# Side-chain swaps in a nanobody against a glyoxalase-like protein

The starting design was a 125-residue nanobody (VHH) with no reliable predicted position on its target, a glyoxalase-like domain-containing protein from Pseudonocardiaceae. Every structure and binding outcome described here was computed, and none was measured.

Target sequence: MATEIQISFDANDPPKLAGFWAQALGYVQQPPPPGFATWEEFAVKNNIPFDSVDDYAAIIDPDGKGPRFLFQRVPDGSCR

Starting nanobody: QVQLVESGGGSVQAGGSLRLSCAASGQLNGILAMGWFRQAPGKEREGVAALSYGGTNIYYADSVKGRFTVSLDNAKNTVYLQMNSLKPEDTALYYCAALTTTKGPDGSEGSQEYWGQGTQVTVSA

Residues are numbered sequentially along each chain, without an antibody numbering scheme. Each candidate was built on the best design so far and compared with it, and its swaps were carried forward only if it did better.

## T56G

This swap removed a small polar side chain from the binder's CDR2. Without a dependable pose, T56 had no known partners. With T56G, the complex seemed about as tightly bound in the prediction. The pose stayed uncertain, leaving nothing to interpret.

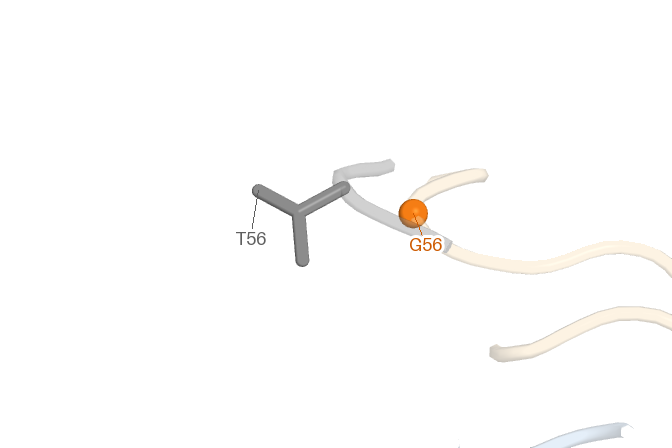
T56G, with no target residue near enough to draw; close-ups show old side chains in gray, new ones in orange and target residues in blue. Only one of the repeated predictions is pictured each time, with dashes for its possible hydrogen bonds; some don't hold up in repeat predictions, and the text doesn't count them.

## A33Y

The binder's A33, in CDR1, also had no assignable contacts when its methyl group gave way to a phenol ring. After A33Y, the binder was predicted to bind more loosely. No trustworthy pose emerged to explain why.

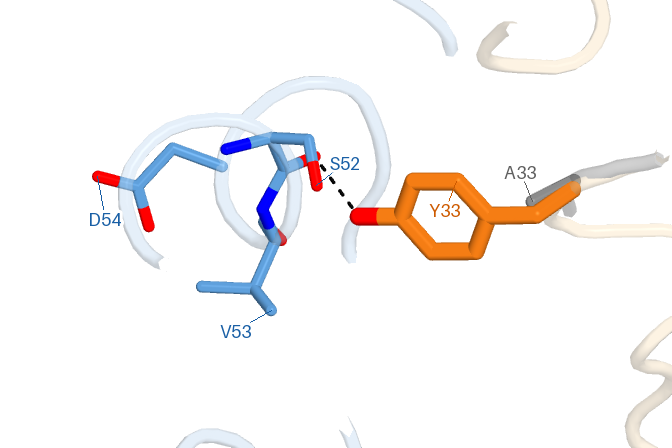
A33Y near target S52, V53 and D54, with the old binder laid onto the new pose.

## G35Y

Tyrosine next replaced the binder's G35, another CDR1 residue without known partners. The G35Y substitution reduced predicted affinity. A large ring can be hard to fit where glycine stood, but the pose remained too uncertain to test that idea.

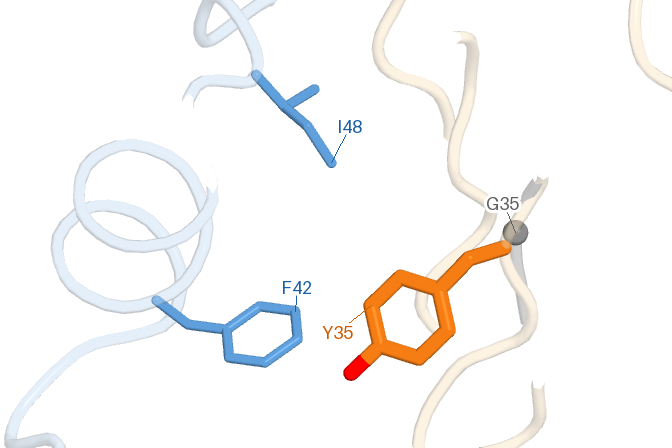
G35Y near target F42 and I48, with the old binder laid onto the new pose.

## S111G + Q112V

Two polar CDR3 residues, neither reliably placed against the target, became glycine and valine. S111G + Q112V greatly strengthened predicted binding, and this became the best design so far.

The binder now had a defined pose. Its G111 formed a backbone-to-backbone hydrogen bond with S8 in a target strand, while its V112 grazed target F9. Glycine's flexibility and valine's liking for extended backbone may have helped the loop lie along that strand, although neither swap was tried alone.

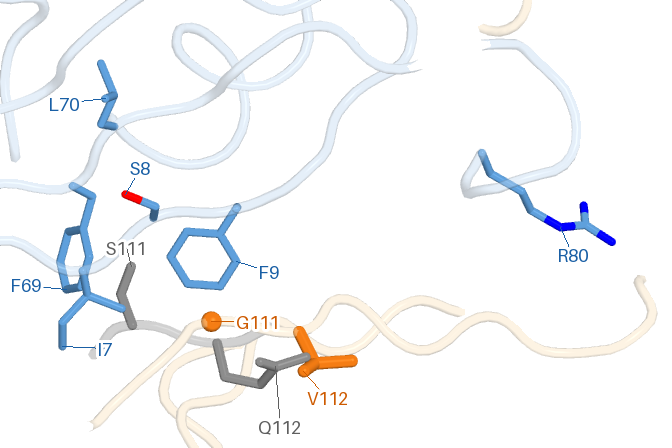
S111G + Q112V beside target I7, S8, F9, F69, L70 and R80.

## Y59I

The binder's Y59, in CDR2, lay against F20 and Q23 of a target helix and was exchanged for a branched aliphatic residue. Introducing Y59I sharply lowered predicted affinity.

I59 kept both partners and added target A24, so local contacts did not explain the drop. Farther away, binder E44 lost its salt bridge to target K16, binder R45 lost its backbone hydrogen bond to the same lysine, and binder A50 left target A24. New packing appeared on target N12, P67 and F69, suggesting that the binder had shifted into a poorer fit.

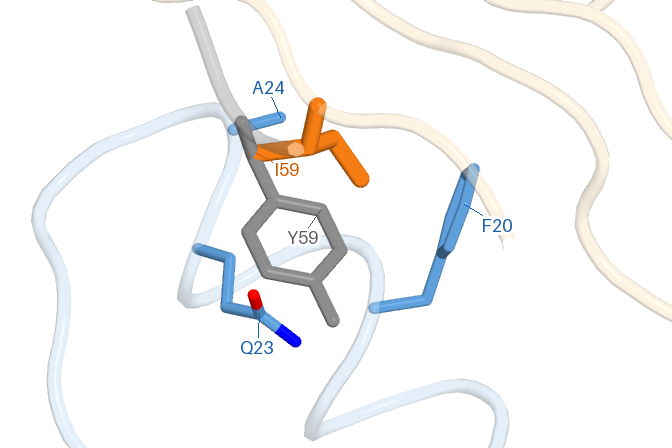
Y59I beside target F20, Q23 and A24.

## Y59R + L99F + T100G + E113I

Besides Y59 on the target helix, this candidate changed three CDR3 residues. Binder L99 had nestled against target F9, W21 and F71, binder T100 had brushed F9, and binder E113 had hydrogen-bonded to W21. With all four swaps, the modelled complex seemed more loosely bound.

Binder R59 added a hydrogen bond to target Q23, F99 additionally reached target L25 and F69, and I113 met target F9 and L17. However, binder N57 lost its hydrogen bond to the target Q23 backbone, and packing on target A24 and R80 was lost. The larger F99 may have crowded the interface, but no single swap could be blamed.

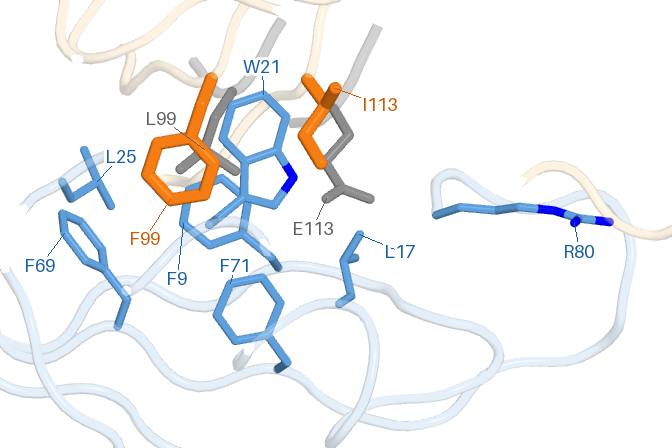
L99F and E113I among target F9, L17, W21, L25, F69, F71 and R80.

## S52N + N57R + T101V + G110K

In CDR2, binder S52 had skimmed target A24, while N57 had packed on A24 and hydrogen-bonded to the target backbone at Q23 and A24. In CDR3, binder T101 had rested on target I7, and G110 had only grazed I7 and S8. After these swaps, the binder was predicted to bind tighter, and all four were kept.

Binder R57 gave up the hydrogen bonds and lay on target G26, just past the helix, while the other three kept their partners. Binder framework W115 gained packing on target L17, and binder A50 left target A24. Valine plausibly suited the nonpolar target I7 better than threonine had, but the credit belonged to the group.

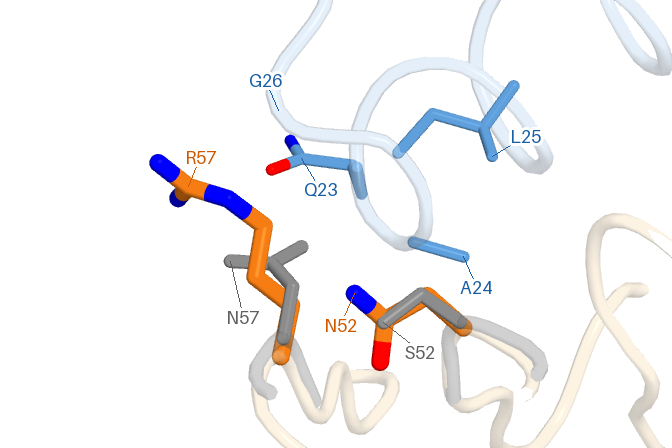
N57R and S52N beside target Q23, A24, L25 and G26.

## E113I

This swap was now made alone, removing the CDR3 glutamate that hydrogen-bonded to target W21. The E113I substitution enhanced predicted affinity and joined the best design so far.

Binder I113 packed against target F9 and F71. Binder W115 gained a backbone hydrogen bond to target R80, though binder R45 and Y95 stopped packing there. Burying a carboxylate among aromatic rings costs hydration that one hydrogen bond may not repay, so isoleucine probably suited the site better. Its earlier appearance in a losing group had shown how companion swaps can hide a useful one.

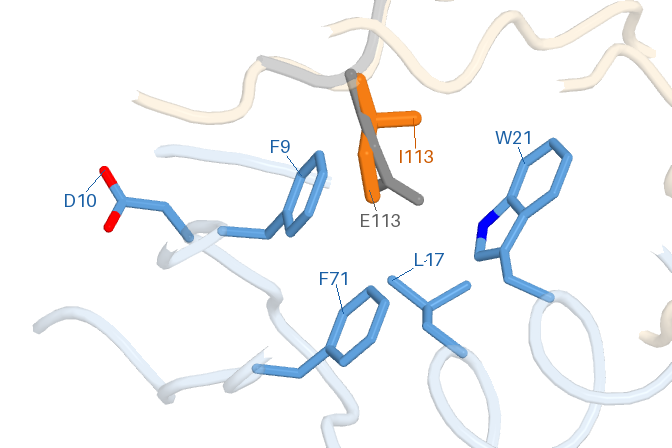
E113I among target F9, D10, L17, W21 and F71.

## T100V

The binder's T100, in CDR3, made only glancing contact with target F9. Valine kept its shape but removed its hydroxyl. T100V left predicted binding essentially unchanged. V100 was equally peripheral, which suggested that the hydroxyl contributed little.

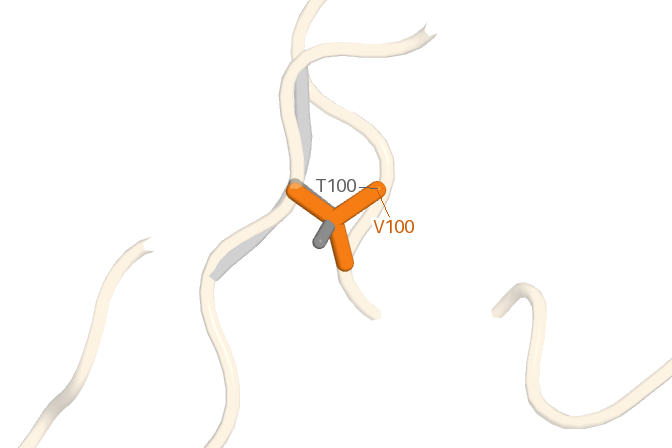
T100V, with no target residue near enough to draw.

## T100A

The same threonine, at the fringe of target F9, was shortened to alanine. Introducing T100A kept predicted affinity about level. The faint contact persisted, so the branched shape also seemed dispensable.

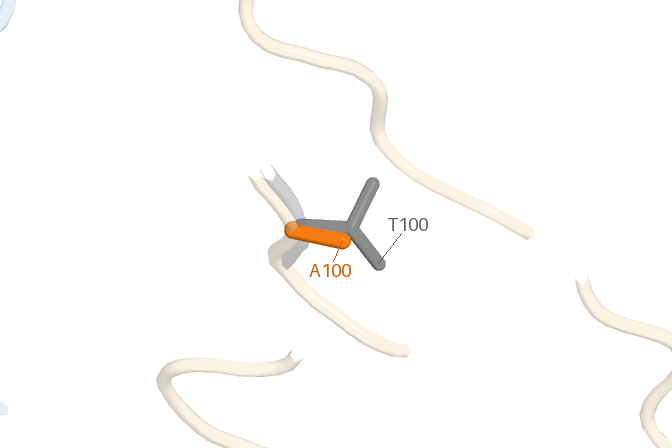
T100A, with no target residue within drawing range.

## T100Y + E109I

This CDR3 pair enlarged the binder's marginal T100 and removed the charge of E109, which leaned on target I7. With T100Y + E109I, the modelled complex seemed just as tightly bound.

Binder Y100 still hardly reached target F9, and I109 still leaned on target I7. Binder F37 lost contact with target W21, and binder W115 lost its bond to target R80. The added hydrophobic surface found no new partners, which may be why it brought no gain.

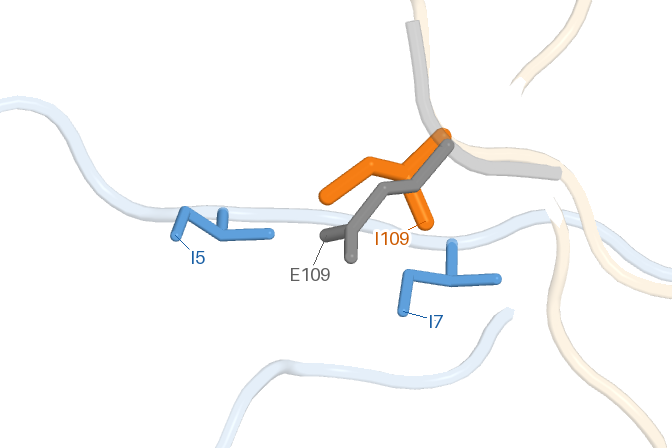
E109I beside target I5 and I7.

## Y59T + A98K

Binder Y59 covered target F20 and Q23, whereas A98, in CDR3, just brushed target W21. After Y59T + A98K, the binder was expected to bind much as before.

Binder T59 left target F20 but hydrogen-bonded to Q23 and packed on Q23 and A24, while K98 found no stable partner. Binder R57 gained contact with target A24, but R45 lost its bond to target K16 and I113 left target F71. Gains and losses may have balanced, and a ring at binder position 59 appeared not to be essential.

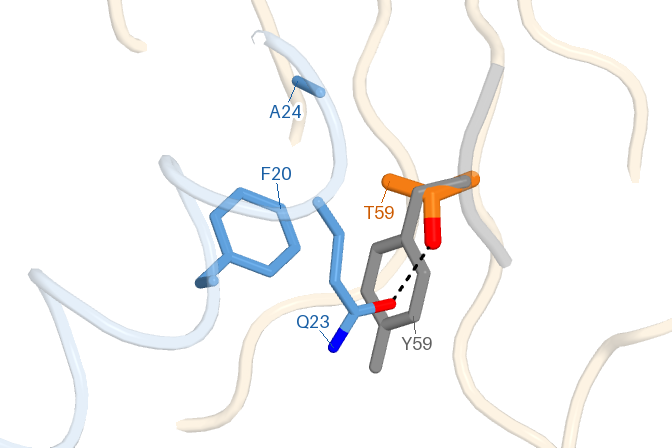
Y59T beside target F20, Q23 and A24.

## Y59S + V112L

Serine replaced the binder tyrosine on target F20 and Q23, and leucine replaced the CDR3 valine skimming target F9. The double substitution was about neutral for predicted affinity.

Binder S59 touched only target Q23, and L112 stayed peripheral. New packing by binder R45 on target R80 and by R57 on target A24 may have offset the loss of the I113 contact with target F71 and the W115 bond to target R80. Small polar residues at binder position 59 had now been tolerated twice, though with companion swaps and in a later background than isoleucine.

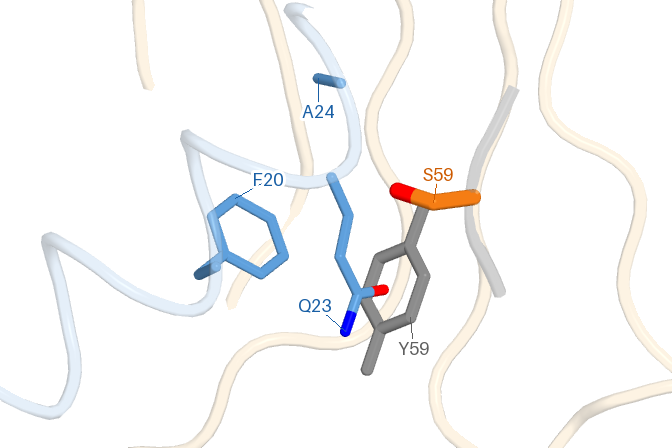
Y59S beside target F20, Q23 and A24.

## L51F

The binder's L51, in CDR2, scarcely met target A24 before being enlarged to phenylalanine. L51F left modelled binding about where it was. F51 made no closer approach, although binder R57 gained contact with target A24. The ring probably lay outside the working interface.

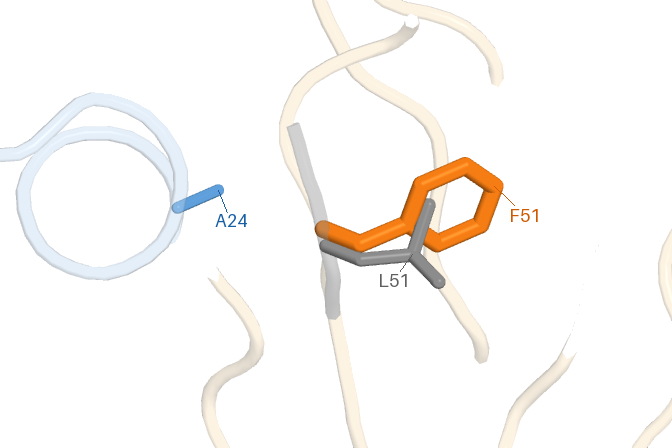
L51F near target A24.

## A33Y + K110Y

In the established pose, binder A33 sat against target W21, while K110 lightly touched target I7 and S8. Introducing both tyrosines lowered predicted affinity.

Binder Y110 remained marginal, but Y33 spread over target W21, A24 and L25. Meanwhile, binder A97 left target W21, L99 left target F71 and R57 left target G26. The ring at position 33 may have propped the surfaces apart. That would agree with the earlier decline for A33Y alone, although that candidate had lacked a reliable pose.

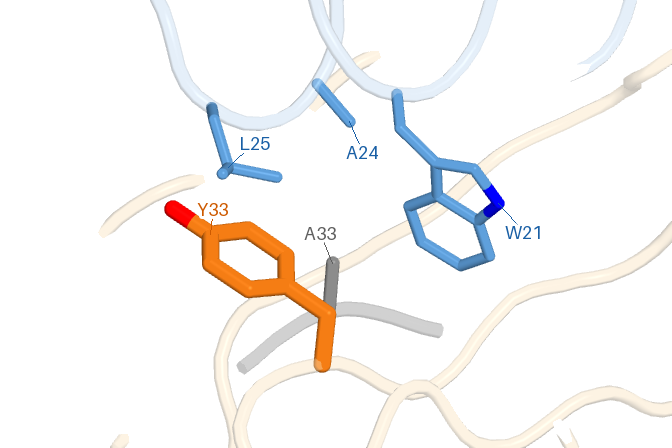
A33Y against target W21, A24 and L25.

## V112K + I113Y

Binder V112 lay at the edge of target F9, and I113 fitted against target F9 and F71. With V112K + I113Y, the complex seemed more loosely bound in the model.

Binder K112 stayed peripheral. Y113 left target F71, reached F9, D10, A11, L17 and R80, and hydrogen-bonded to the D10 backbone. Binder R45 lost its bond to target N12 and sat near the like-charged target R80, while binder F37 left target W21 and W115 lost its bond to R80. Tyrosine may have been too long for the site, though the lysine could also have contributed.

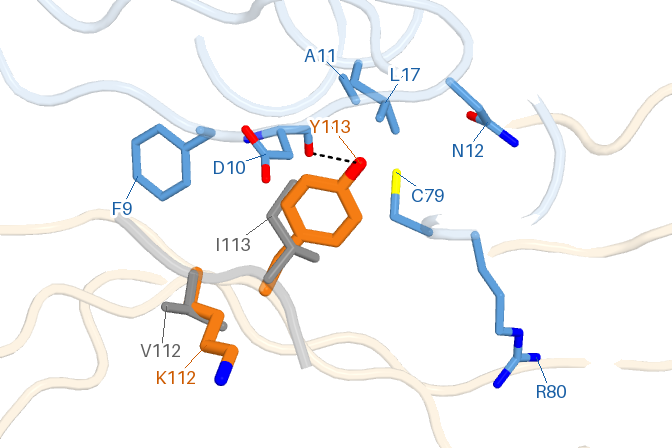
I113Y and V112K among target F9, D10, A11, N12, L17, C79 and R80.

## L32Y + N52Y + Y59S + L99M

These swaps spanned all three CDRs. Binder L32 had rested on target F69, N52 had skimmed target A24, Y59 had covered target F20 and Q23, and L99 had met target F9, W21 and F71. After the swaps, the binder was predicted to bind more loosely.

Binder Y32, Y52 and M99 all converged on target L25, and S59 retained only target Q23. Both M99 and binder I113 lost target F71, and hydrogen bonds to target N12 and R80 disappeared. Crowding around target L25 was a plausible cause, but the individual effects could not be separated.

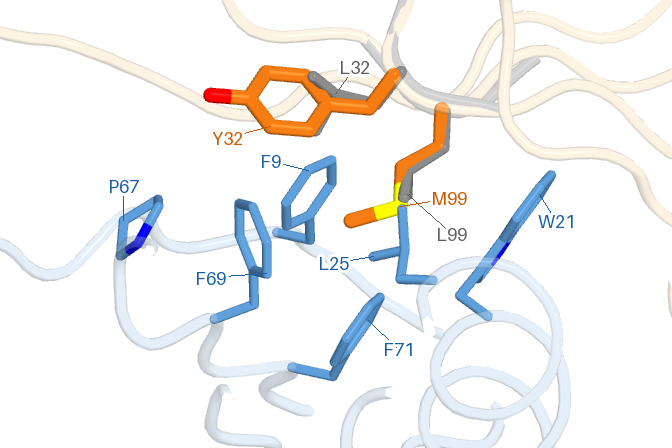
L99M and L32Y among target F9, W21, L25, P67, F69 and F71.

## V112L

Leucine alone now replaced the binder valine at the margin of target F9. The V112L substitution was roughly neutral for predicted affinity. L112 stayed at that margin, and binder W115 lost its backbone bond to target R80, suggesting that this bond was not decisive by itself.

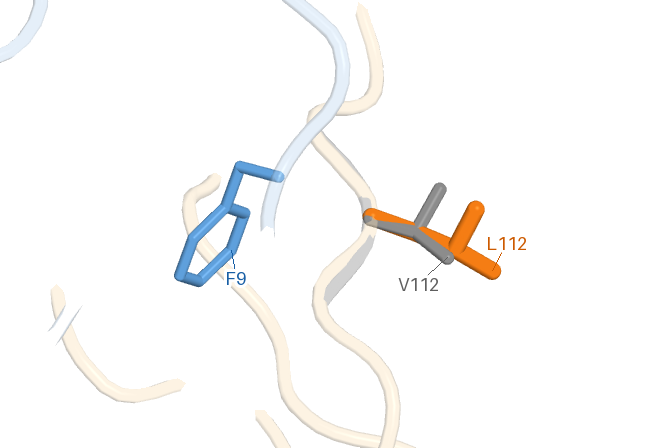
V112L near target F9.

## The resulting design

The overall best design carried S52N + N57R + T101V + G110K + S111G + Q112V + E113I. It was predicted to bind far better than the start, and its interface was modelled with confidence.

Final nanobody: QVQLVESGGGSVQAGGSLRLSCAASGQLNGILAMGWFRQAPGKEREGVAALNYGGTRIYYADSVKGRFTVSLDNAKNTVYLQMNSLKPEDTALYYCAALTVTKGPDGSEKGVIYWGQGTQVTVSA

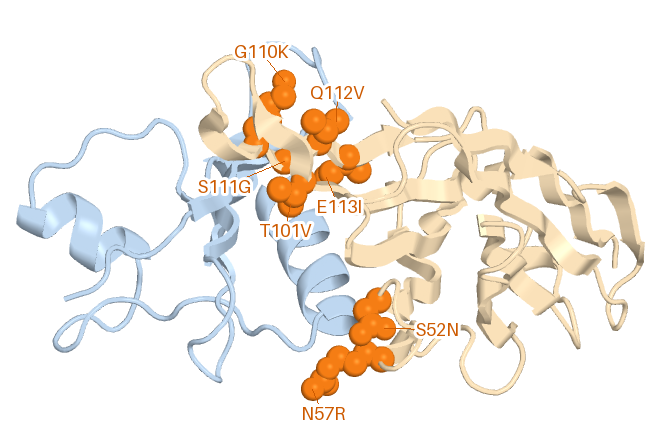
The whole final complex, with the target pale blue, the binder pale orange and side chains that differ from the start as orange spheres.

## What this target wants from a binder

The predictions favor moderately sized nonpolar side chains on the hydrophobic patch around target F9, W21, F69 and F71. Binder L32, L99 and I113 supplied these, with small alanines at 33 and 97 against target W21. Isoleucine in place of glutamate at 113 was the only gain traced to a single swap. Along the target strand, the favored arrangement had binder G111 bonded to the S8 backbone and V101 and E109 resting on I7.

The modelled interface also relied on the binder's framework. F37 covered target L17, F20 and W21, and W115 packed on target L17 and R80. Binder E44 paired with target K16 despite nearby target D13, R45 hydrogen-bonded to target N12, K16 and R80, and the backbone of W115 and G116 also held R80. In CDR2, A50, R57 and Y59 followed the target helix from F20 out to G26.

Binder positions 51, 100 and 112 offered little to gain from extra bulk, and position 59 accepted tyrosine or small polar residues. The predictions argue against isoleucine at 59, glutamate at 113 and tyrosine at 33 or 35. Less firmly, since the swaps came in groups, they discourage larger or longer side chains at 32, 52, 99 and 113, where new contacts repeatedly came at the expense of existing ones.